An arginine on a helix of the target, an HMA domain-containing protein, stood out in the site addressed by this nanobody. The site also took in hydrophobic residues on that helix, a neighbouring strand and nearby loops.

Target sequence: MTTVDALYRYSVPPTEAAVLALNNLREVYGVRRLTIDVAAKTVRVEYDATRFGEPVVRQLLRRAGLQIAEPETLVLPAPPPSPPAQPVSAPAKA

Starting nanobody sequence: QVQLVESGGGLVQPGRSLRLSCAASGYDFQILYAAWYRQAPGKQRELVASISLLGRTNYADSVKGRFTISRDNGKNTVYLQMNSLKPEDTAVYYCNVDMTNYWGQGTQVTVSS

A model of the two together, with the target as the first chain:
């Protein structure tokens, strides 16, 4: 099982119809979770990559009425780089 | 197991207020759409109020101006503030989330002298 996170930014607030349609997307086989961050104007979709790819996710979001920009990140980016010098502290166990 | 638990109902005199709460136990999804319905004896269940994740609300004409739906996105909790209650508001009140078929037992609201 291969779950992938995709993050999309939308430019126009969704309509109520779009919110309901996004709710229905959670019933699509292969969609694991859909989360909207209203403050960031993003939608995050967790999906089973063995069922479909990212272009299908974009199409489903657009069909729901969401006006998405090109994804800034199709897959979550690598973690921020660690400080180059050294760890700040050791774990609390001895 | 998803369980919707409505609370806050009771017997009150006309003109008084009640605040209903709904908790969606075991529902691990962000609530995108929440609603309160009511059903009086011998009548069909009717939509009372709804609210989307984006804060857009809708109210039945019979409660507009008296009832206020709200939500706490951090707690997956939905509320209905019912002011200026009338005898015709007497019903069992049910919450619903995301248009699912999950329903709780409801909470009885009785408005009577």
């Amino acid at each position: 099982m291969t779950t992938v996170d995709a993050l999309y930014r939308y430019s126009v607030p969704p309509t109520e119809a779009a919110v309901l349609a996004l709710n229905n997307l959670r019933e699509v086989y292969g969609v694991r979770r859909l989360t909207i961050d209203v403050a960031a104007k993003t939608v995050r979709v967790e999906y089973d990559a063995t069922r479909f790819g990212e272009p299908v996710v974009r199409q489903l979001l657009r069909r729901a009425g969401l006006q998405i920009a090109e994804p800034e990140t199709l897959v979550l980016p690598a973690p921020p780089p660690s400080p180059p010098a050294q760890p700040v502290s050791a774990p609390a166990k001895a | 197991q998803v369980q919707l638990v409505e609370s806050g109902g009771g017997l009150v005199q006309p003109g008084r207020s009640l605040r209903l709460s709904c908790a969606a136990s075991g529902y691990d999804f962000q609530i995108l759409y929440a609603a309160w319905y009511r059903q009086a004896p011998g009548k069909q269940r009717e939509l009372v109020a709804s609210i989307s994740l984006l804060g857009r609300t809708n109210y039945a004409d019979s409660v507009k101006g008296r009832f206020t739906i709200s939500r706490d996105n951090g707690k997956n909790t939905v509320y209905l503030q019912m002011n200026s209650l009338k005898p015709e508001d007497t019903a069992v009140y049910y919450c619903n989330v995301d248009m699912t078929n999950y329903w709780g037992q409801g909470t009885q609201v009785t408005v009577s002298s």

All structures and binding effects came from computation, not from experiment. Residues are numbered sequentially along each chain, not by an antibody scheme, and every substitution was in the binder. At the start, the binder's CDR1 lay across the target helix, including that arginine, R26, and reached the strand at R33 to I36. CDR2 covered target P14, E16, V19 and V38, while CDR3 met target N23 and R26.

Trial 1 combined Q30→N and Y33→N in CDR1 with L54→F in CDR2, and computed binding went down. Q30 had hydrogen-bonded to the backbone of target I36, Y33 had rested on target L20, and L54 had lain against target P14, V19 and V38. The variant could not be placed reliably, and no single substitution could be blamed.

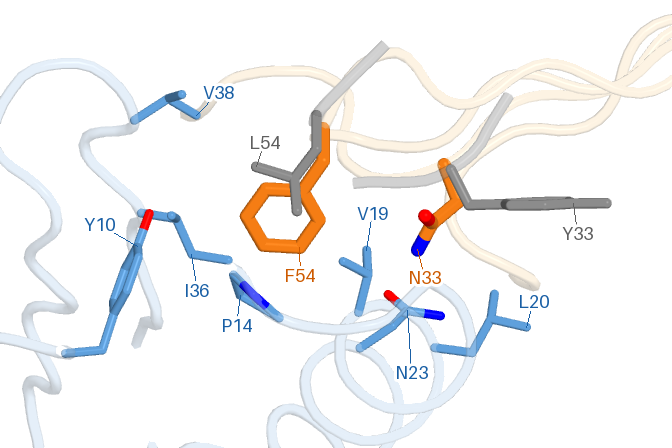
L54→F and Y33→N overlaid on the earlier pose near target P14, V19, L20 and V38, with old side chains gray, new ones orange and target residues blue. These views use one predicted model apiece and draw its polar contacts as dashes; the text goes by what most predictions agree on, which may be fewer bonds.

Trial 2 tested L53→F alone, and computed binding fell. This CDR2 leucine had contacted target I36 and V38. A rigid ring may have been too bulky there, although the new binding mode was too uncertain to show it.

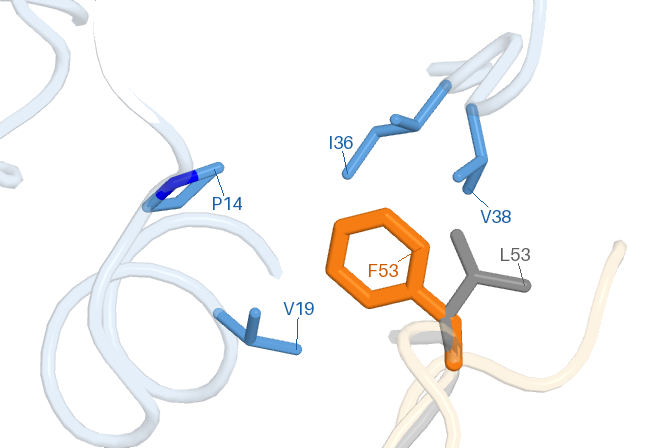
L53→F overlaid on the earlier pose beside target I36 and V38.

In trial 3, Y27→R, S50→D and L53→F together lowered computed binding. Y27 in CDR1 had only grazed target R26, and S50 in CDR2 had made no lasting contact. No dependable pose emerged, and since L53→F had been unfavorable alone, little could be inferred about the new charges.

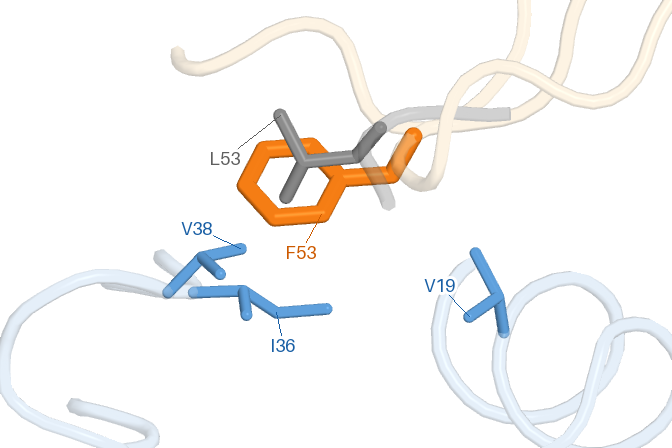
L53→F with target V19, I36 and V38.

Trial 4 introduced D28→E and L32→F in CDR1 and M99→R in CDR3, and computed binding went up. F32 kept the leucine's contacts with target L22, N23, R26 and I36 and added V19 and L34, suggesting that the ring better filled the space between helix and strand. E28 retained a main-chain hydrogen bond to target R33, and R99 settled against target L20, which methionine had only brushed. Binder L54 gained target E16, while L53 lost V38. All three substitutions entered the running best, with their separate shares unresolved.

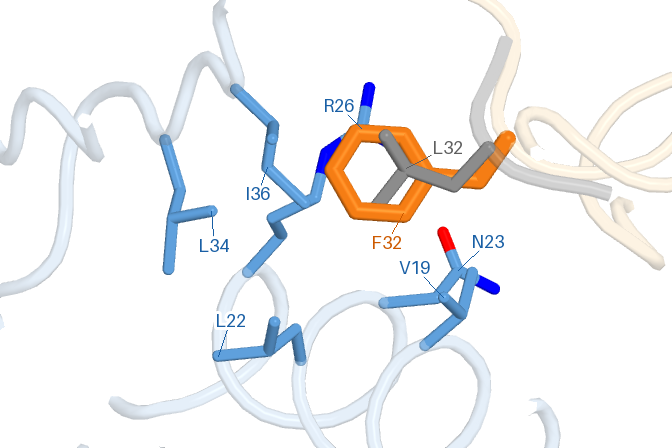
L32→F among target V19, L22, N23, R26, L34 and I36.

With Q30→M in trial 5, computed binding dropped sharply, and the complex was no longer modelled with confidence. Glutamine had bonded to the backbone of target I36 and, through its own main chain, to target R26. Methionine has a similar length but no amide, so loss of the I36 bond was a likely cause.

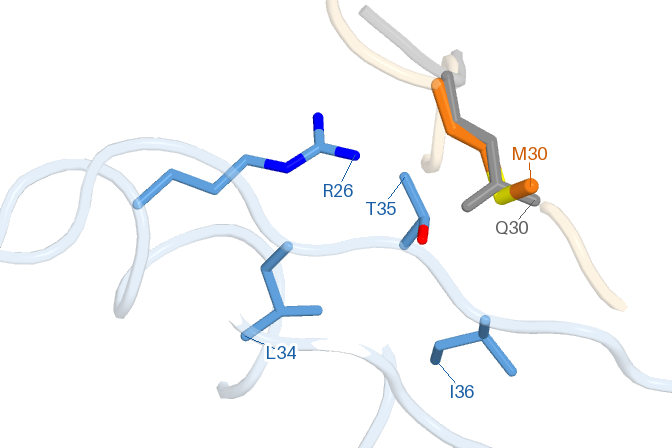
Q30→M near target R26, T35 and I36.

Trial 6, L53→P, also sent computed binding far down. The leucine had been touching target I36, and the variant had no trustworthy pose. Proline restricts the backbone and may have distorted CDR2.

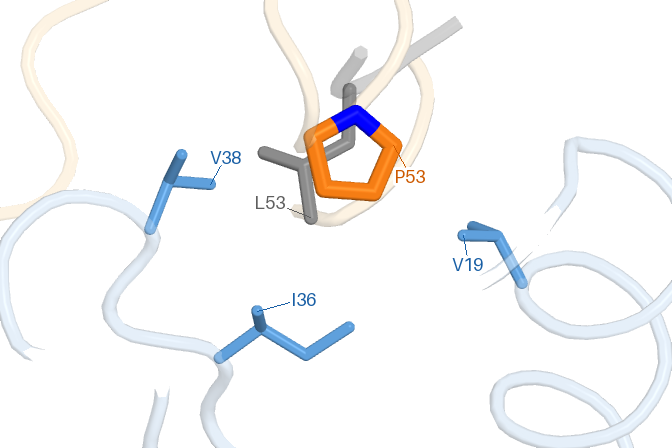
L53→P near target V19, I36 and V38.

Trial 7 made E28→N, Q30→K and Y33→D, and computed binding fell steeply. These CDR1 positions had held target R33, the backbone of I36, and the helix at V19, L20 and N23, respectively. Lysine near the target arginines and aspartate against a hydrophobic surface were both plausible liabilities, but the uncertain model could not distinguish them.

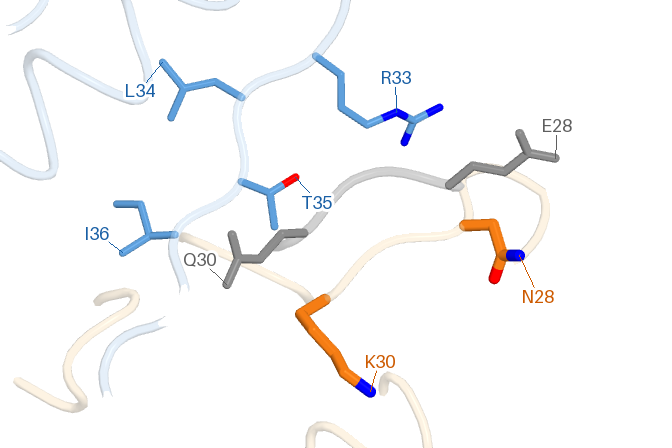
Q30→K and E28→N overlaid on the earlier pose along target R33 to I36.

S52→H, in trial 8, brought a large decrease in computed binding. The small CDR2 serine had formed a hydrogen bond with target E16. Histidine may have been too large to reproduce it, though its placement remained unresolved.

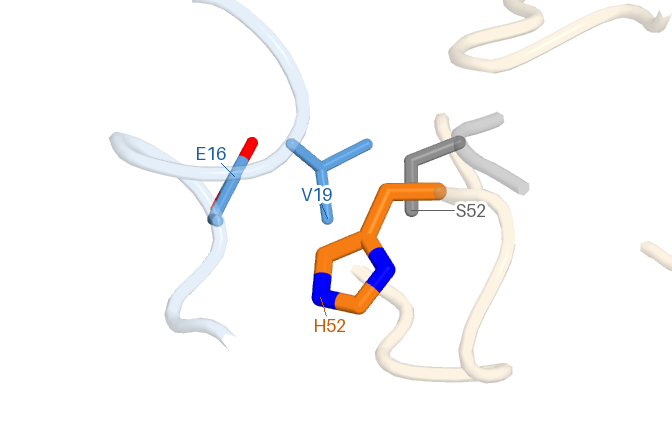
S52→H beside target E16 and V19.

Trial 9 examined Y33→Q, and computed binding went down. Tyrosine had covered target V19, L20 and N23 and bonded to the backbone of L20, whereas glutamine kept no stable contact. A flexible polar side chain appeared poorly suited to this largely hydrophobic face of the helix.

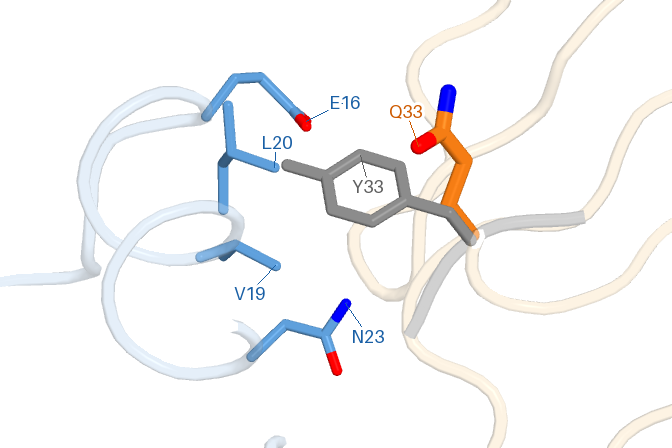
Y33→Q facing target V19, L20 and N23.

Computed binding declined with F32→M in trial 10. Methionine still reached target N23, R26, L34 and I36 but lost V19 and L22, even as binder L53 regained target V38. The slimmer side chain probably left part of the hydrophobic hollow unfilled.

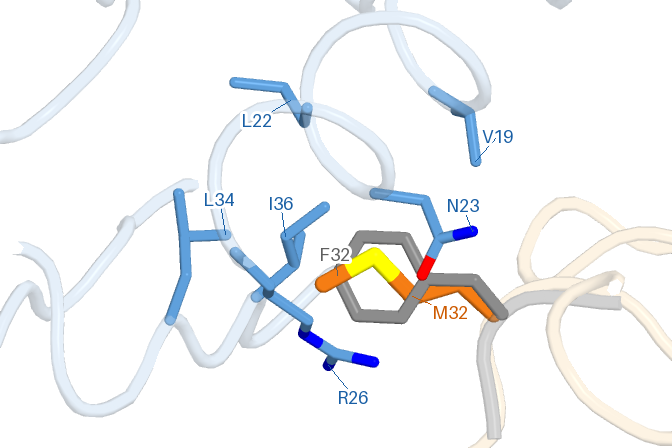
F32→M among target V19, L22, N23, R26, L34 and I36.

In trial 11, D98→N in CDR3 raised computed binding and was carried forward. Aspartate had formed a salt bridge with target R26. Asparagine instead lay against R26 and N23, with a main-chain hydrogen bond to N23. Binder L54 picked up target T15, and Q30 lost its bond to target R26. Close fit by a neutral amide may have been worth more here than charge, which is costly to strip of water.

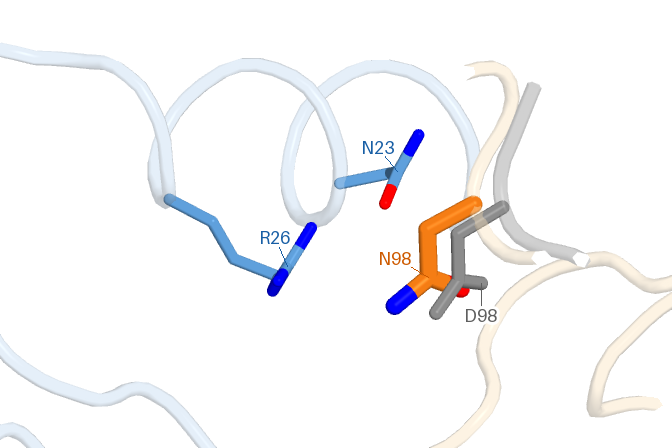
D98→N next to target N23 and R26.

Trial 12 brought together Y27→P, N98→Y and R99→K, and computed binding went down substantially. P27 lost tyrosine's marginal contact with target R33, Y98 only skimmed target N23, and K99 no longer held target L20. Binder Q30 recovered its bond to target R26, and L53 met V19. Loss of the CDR3 hold on the helix was a plausible cause, but no substitution was isolated.

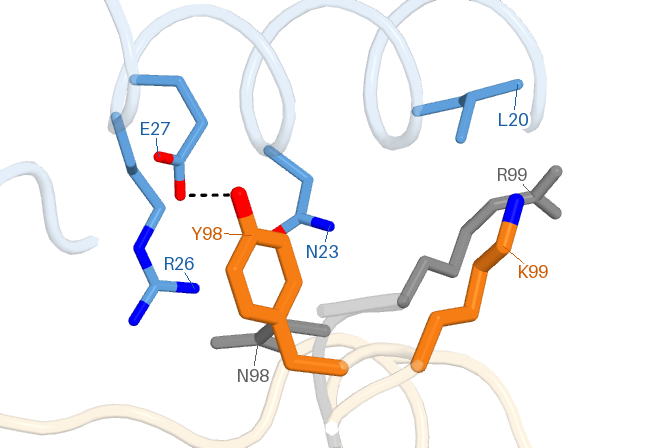
N98→Y and R99→K near target L20, N23 and R26.

For S52→E in trial 13, computed binding decreased markedly, and no credible pose was found. The substitution replaced the serine that bonded to target E16 with a longer, like-charged side chain. Repulsion probably added to any crowding.

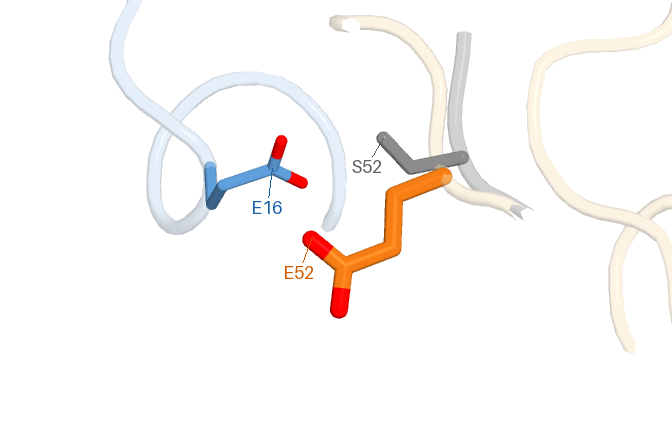
S52→E overlaid on the earlier pose beside target E16.

Trial 14 made Y33→I, and computed binding rose, so isoleucine joined the running best. It contacted only target L20, giving up tyrosine's contacts with V19 and N23 and the hydrogen bond to the L20 backbone. The contacts did not explain the gain, although a compact hydrophobic side chain is a natural partner for leucine.

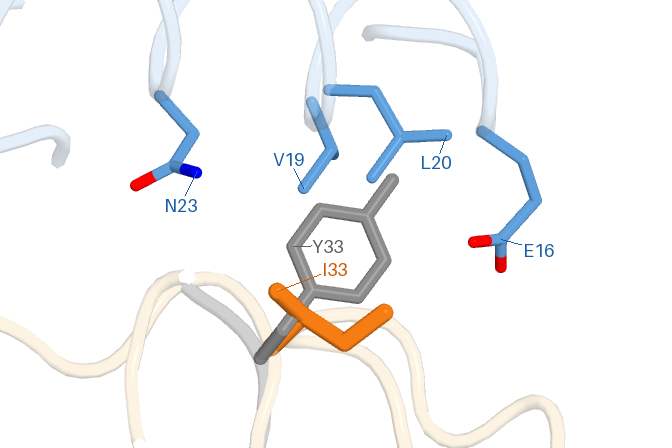
Y33→I facing target V19, L20 and N23.

In trial 15, I33→V, L53→Y and L54→V produced a steep fall in computed binding. I33 had contacted target L20, L53 had by then shifted to V19, and L54 had spanned P14, T15, E16 and V19. The valines may have been too short or the tyrosine too large, but the variant's position was too uncertain to tell.

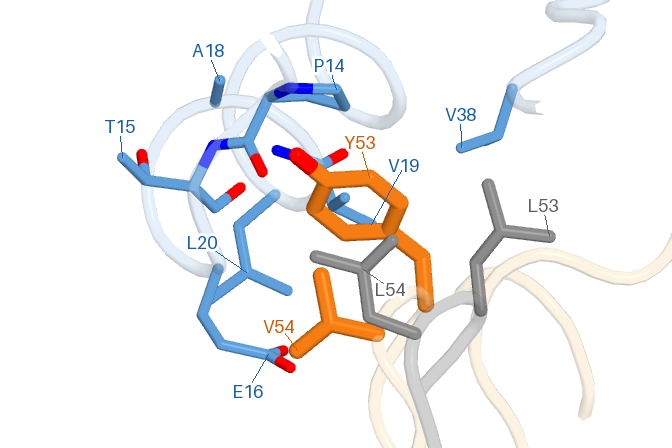
L54→V and L53→Y overlaid on the earlier pose near target P14, E16, V19 and V38.

Trial 16 repeated S52→H on the updated running best, and computed binding again went far down. This time histidine was modelled against target E16, without serine's hydrogen bond. Binder L54 lost target T15 and E16 and gained V38, L53 gained I36 and V38, and Y27 lost target R33. The pattern suggested that the larger residue displaced CDR2.

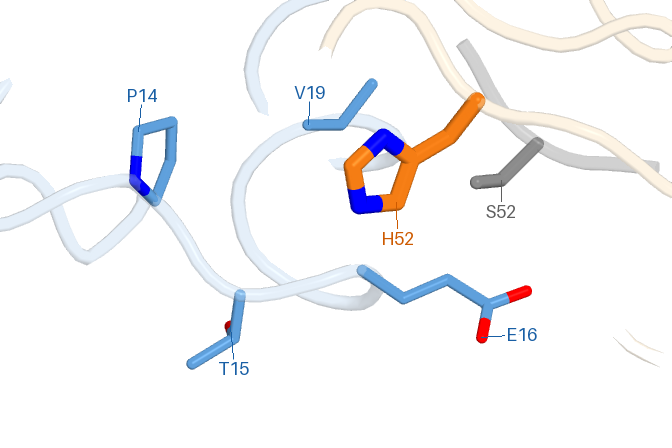
S52→H near target P14, T15, E16 and V19.

The reversion F32→L in trial 17 cut computed binding sharply. Leucine retained only target N23 and I36, losing V19, L22, R26 and L34. Binder L53 gained target I36 and V38, but Y27, L54 and R99 each lost contact elsewhere. This single substitution supported the inference that the ring had contributed to the gain in trial 4.

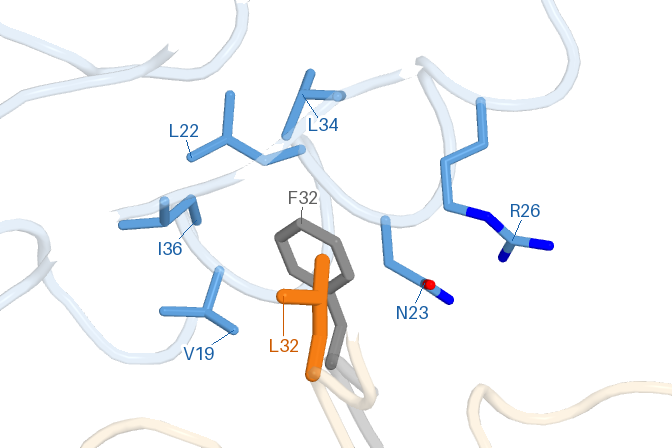
F32→L among target V19, L22, N23, R26, L34 and I36.

Trial 18 introduced F29→D in CDR1, and computed binding went up. Phenylalanine had made no persistent contact, whereas aspartate lay against target R26 and formed salt bridges with both R26 and R33. Binder Y27 traded its contact with target R33 for a hydrogen bond to R26, L54 exchanged target T15 for V38, and Q30 lost its packing against I36. A negative charge within reach of both arginines probably explained the gain, and D29 was retained.

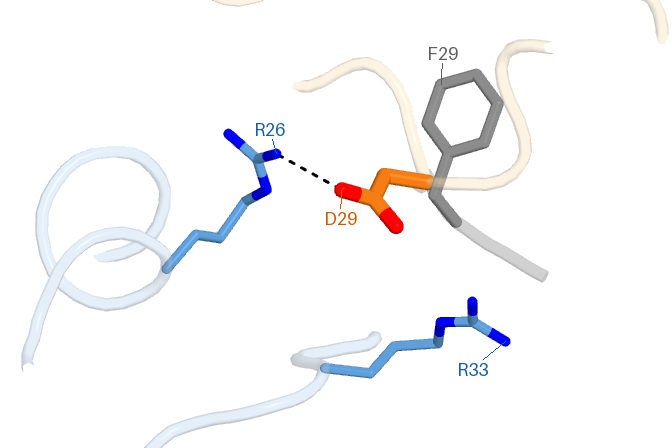
F29→D with target R26 and R33.

With L54→F, N98→S and R99→G in trial 19, computed binding fell a long way. F54 reached target Y10 and I36 but left E16. S98 kept the main-chain bond to target N23 without asparagine's packing, and G99 lost target L20. Despite added contacts at binder Q30 and I33, the E28 salt bridge to target R33 and the Y27 and D29 bonds to target R26 disappeared. The loss could not be assigned to any one substitution.

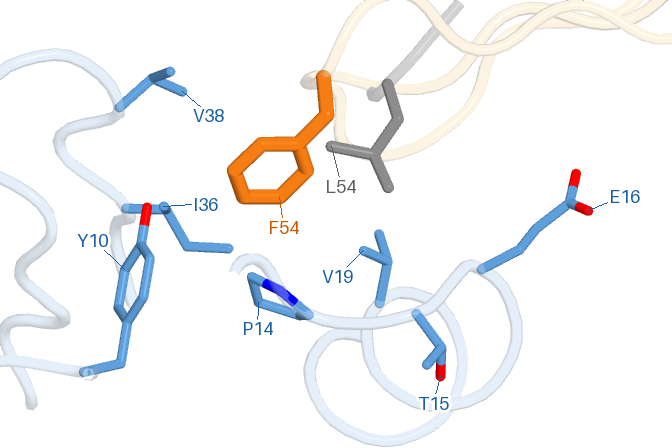
L54→F near target Y10, P14, V19, I36 and V38.

The best design overall was that of trial 18, carrying D28→E, F29→D, L32→F, Y33→I, D98→N and M99→R. Its computed binding was far above that of the start, and its interface was predicted with confidence.

Final nanobody sequence: QVQLVESGGGLVQPGRSLRLSCAASGYEDQIFIAAWYRQAPGKQRELVASISLLGRTNYADSVKGRFTISRDNGKNTVYLQMNSLKPEDTAVYYCNVNRTNYWGQGTQVTVSS

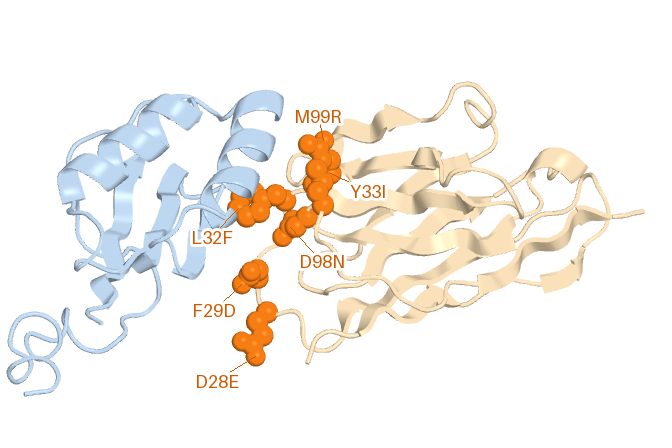
The final complex, with the target pale blue, the binder pale orange and side chains that differ from the start as orange spheres.

For this target, the predictions favored an aromatic anchor in CDR1 with acidic residues beside it. Phenylalanine at binder position 32 spanned target V19, L22, L34 and I36 more fully than leucine or methionine. Aspartate at binder position 29 paired with target R26 and R33, supported by E28 and Y27, and glutamine at position 30 bonded to the strand backbone at target I36. Along the helix, the predictions preferred isoleucine at binder position 33 against target L20, and neutral asparagine over aspartate at position 98 against target N23 and R26. In CDR2, they favored a small serine at position 52 for target E16 and leucine at position 53. Binder L54 and R99 also held hydrophobic target surface, but neither position was varied alone.

The predictions argued against bulky or acidic residues at binder position 52, phenylalanine or proline at 53, glutamine at 33, removal of the amide at 30 and smaller side chains at 32. Negative charge was favored where it reached both target arginines, but not everywhere near them.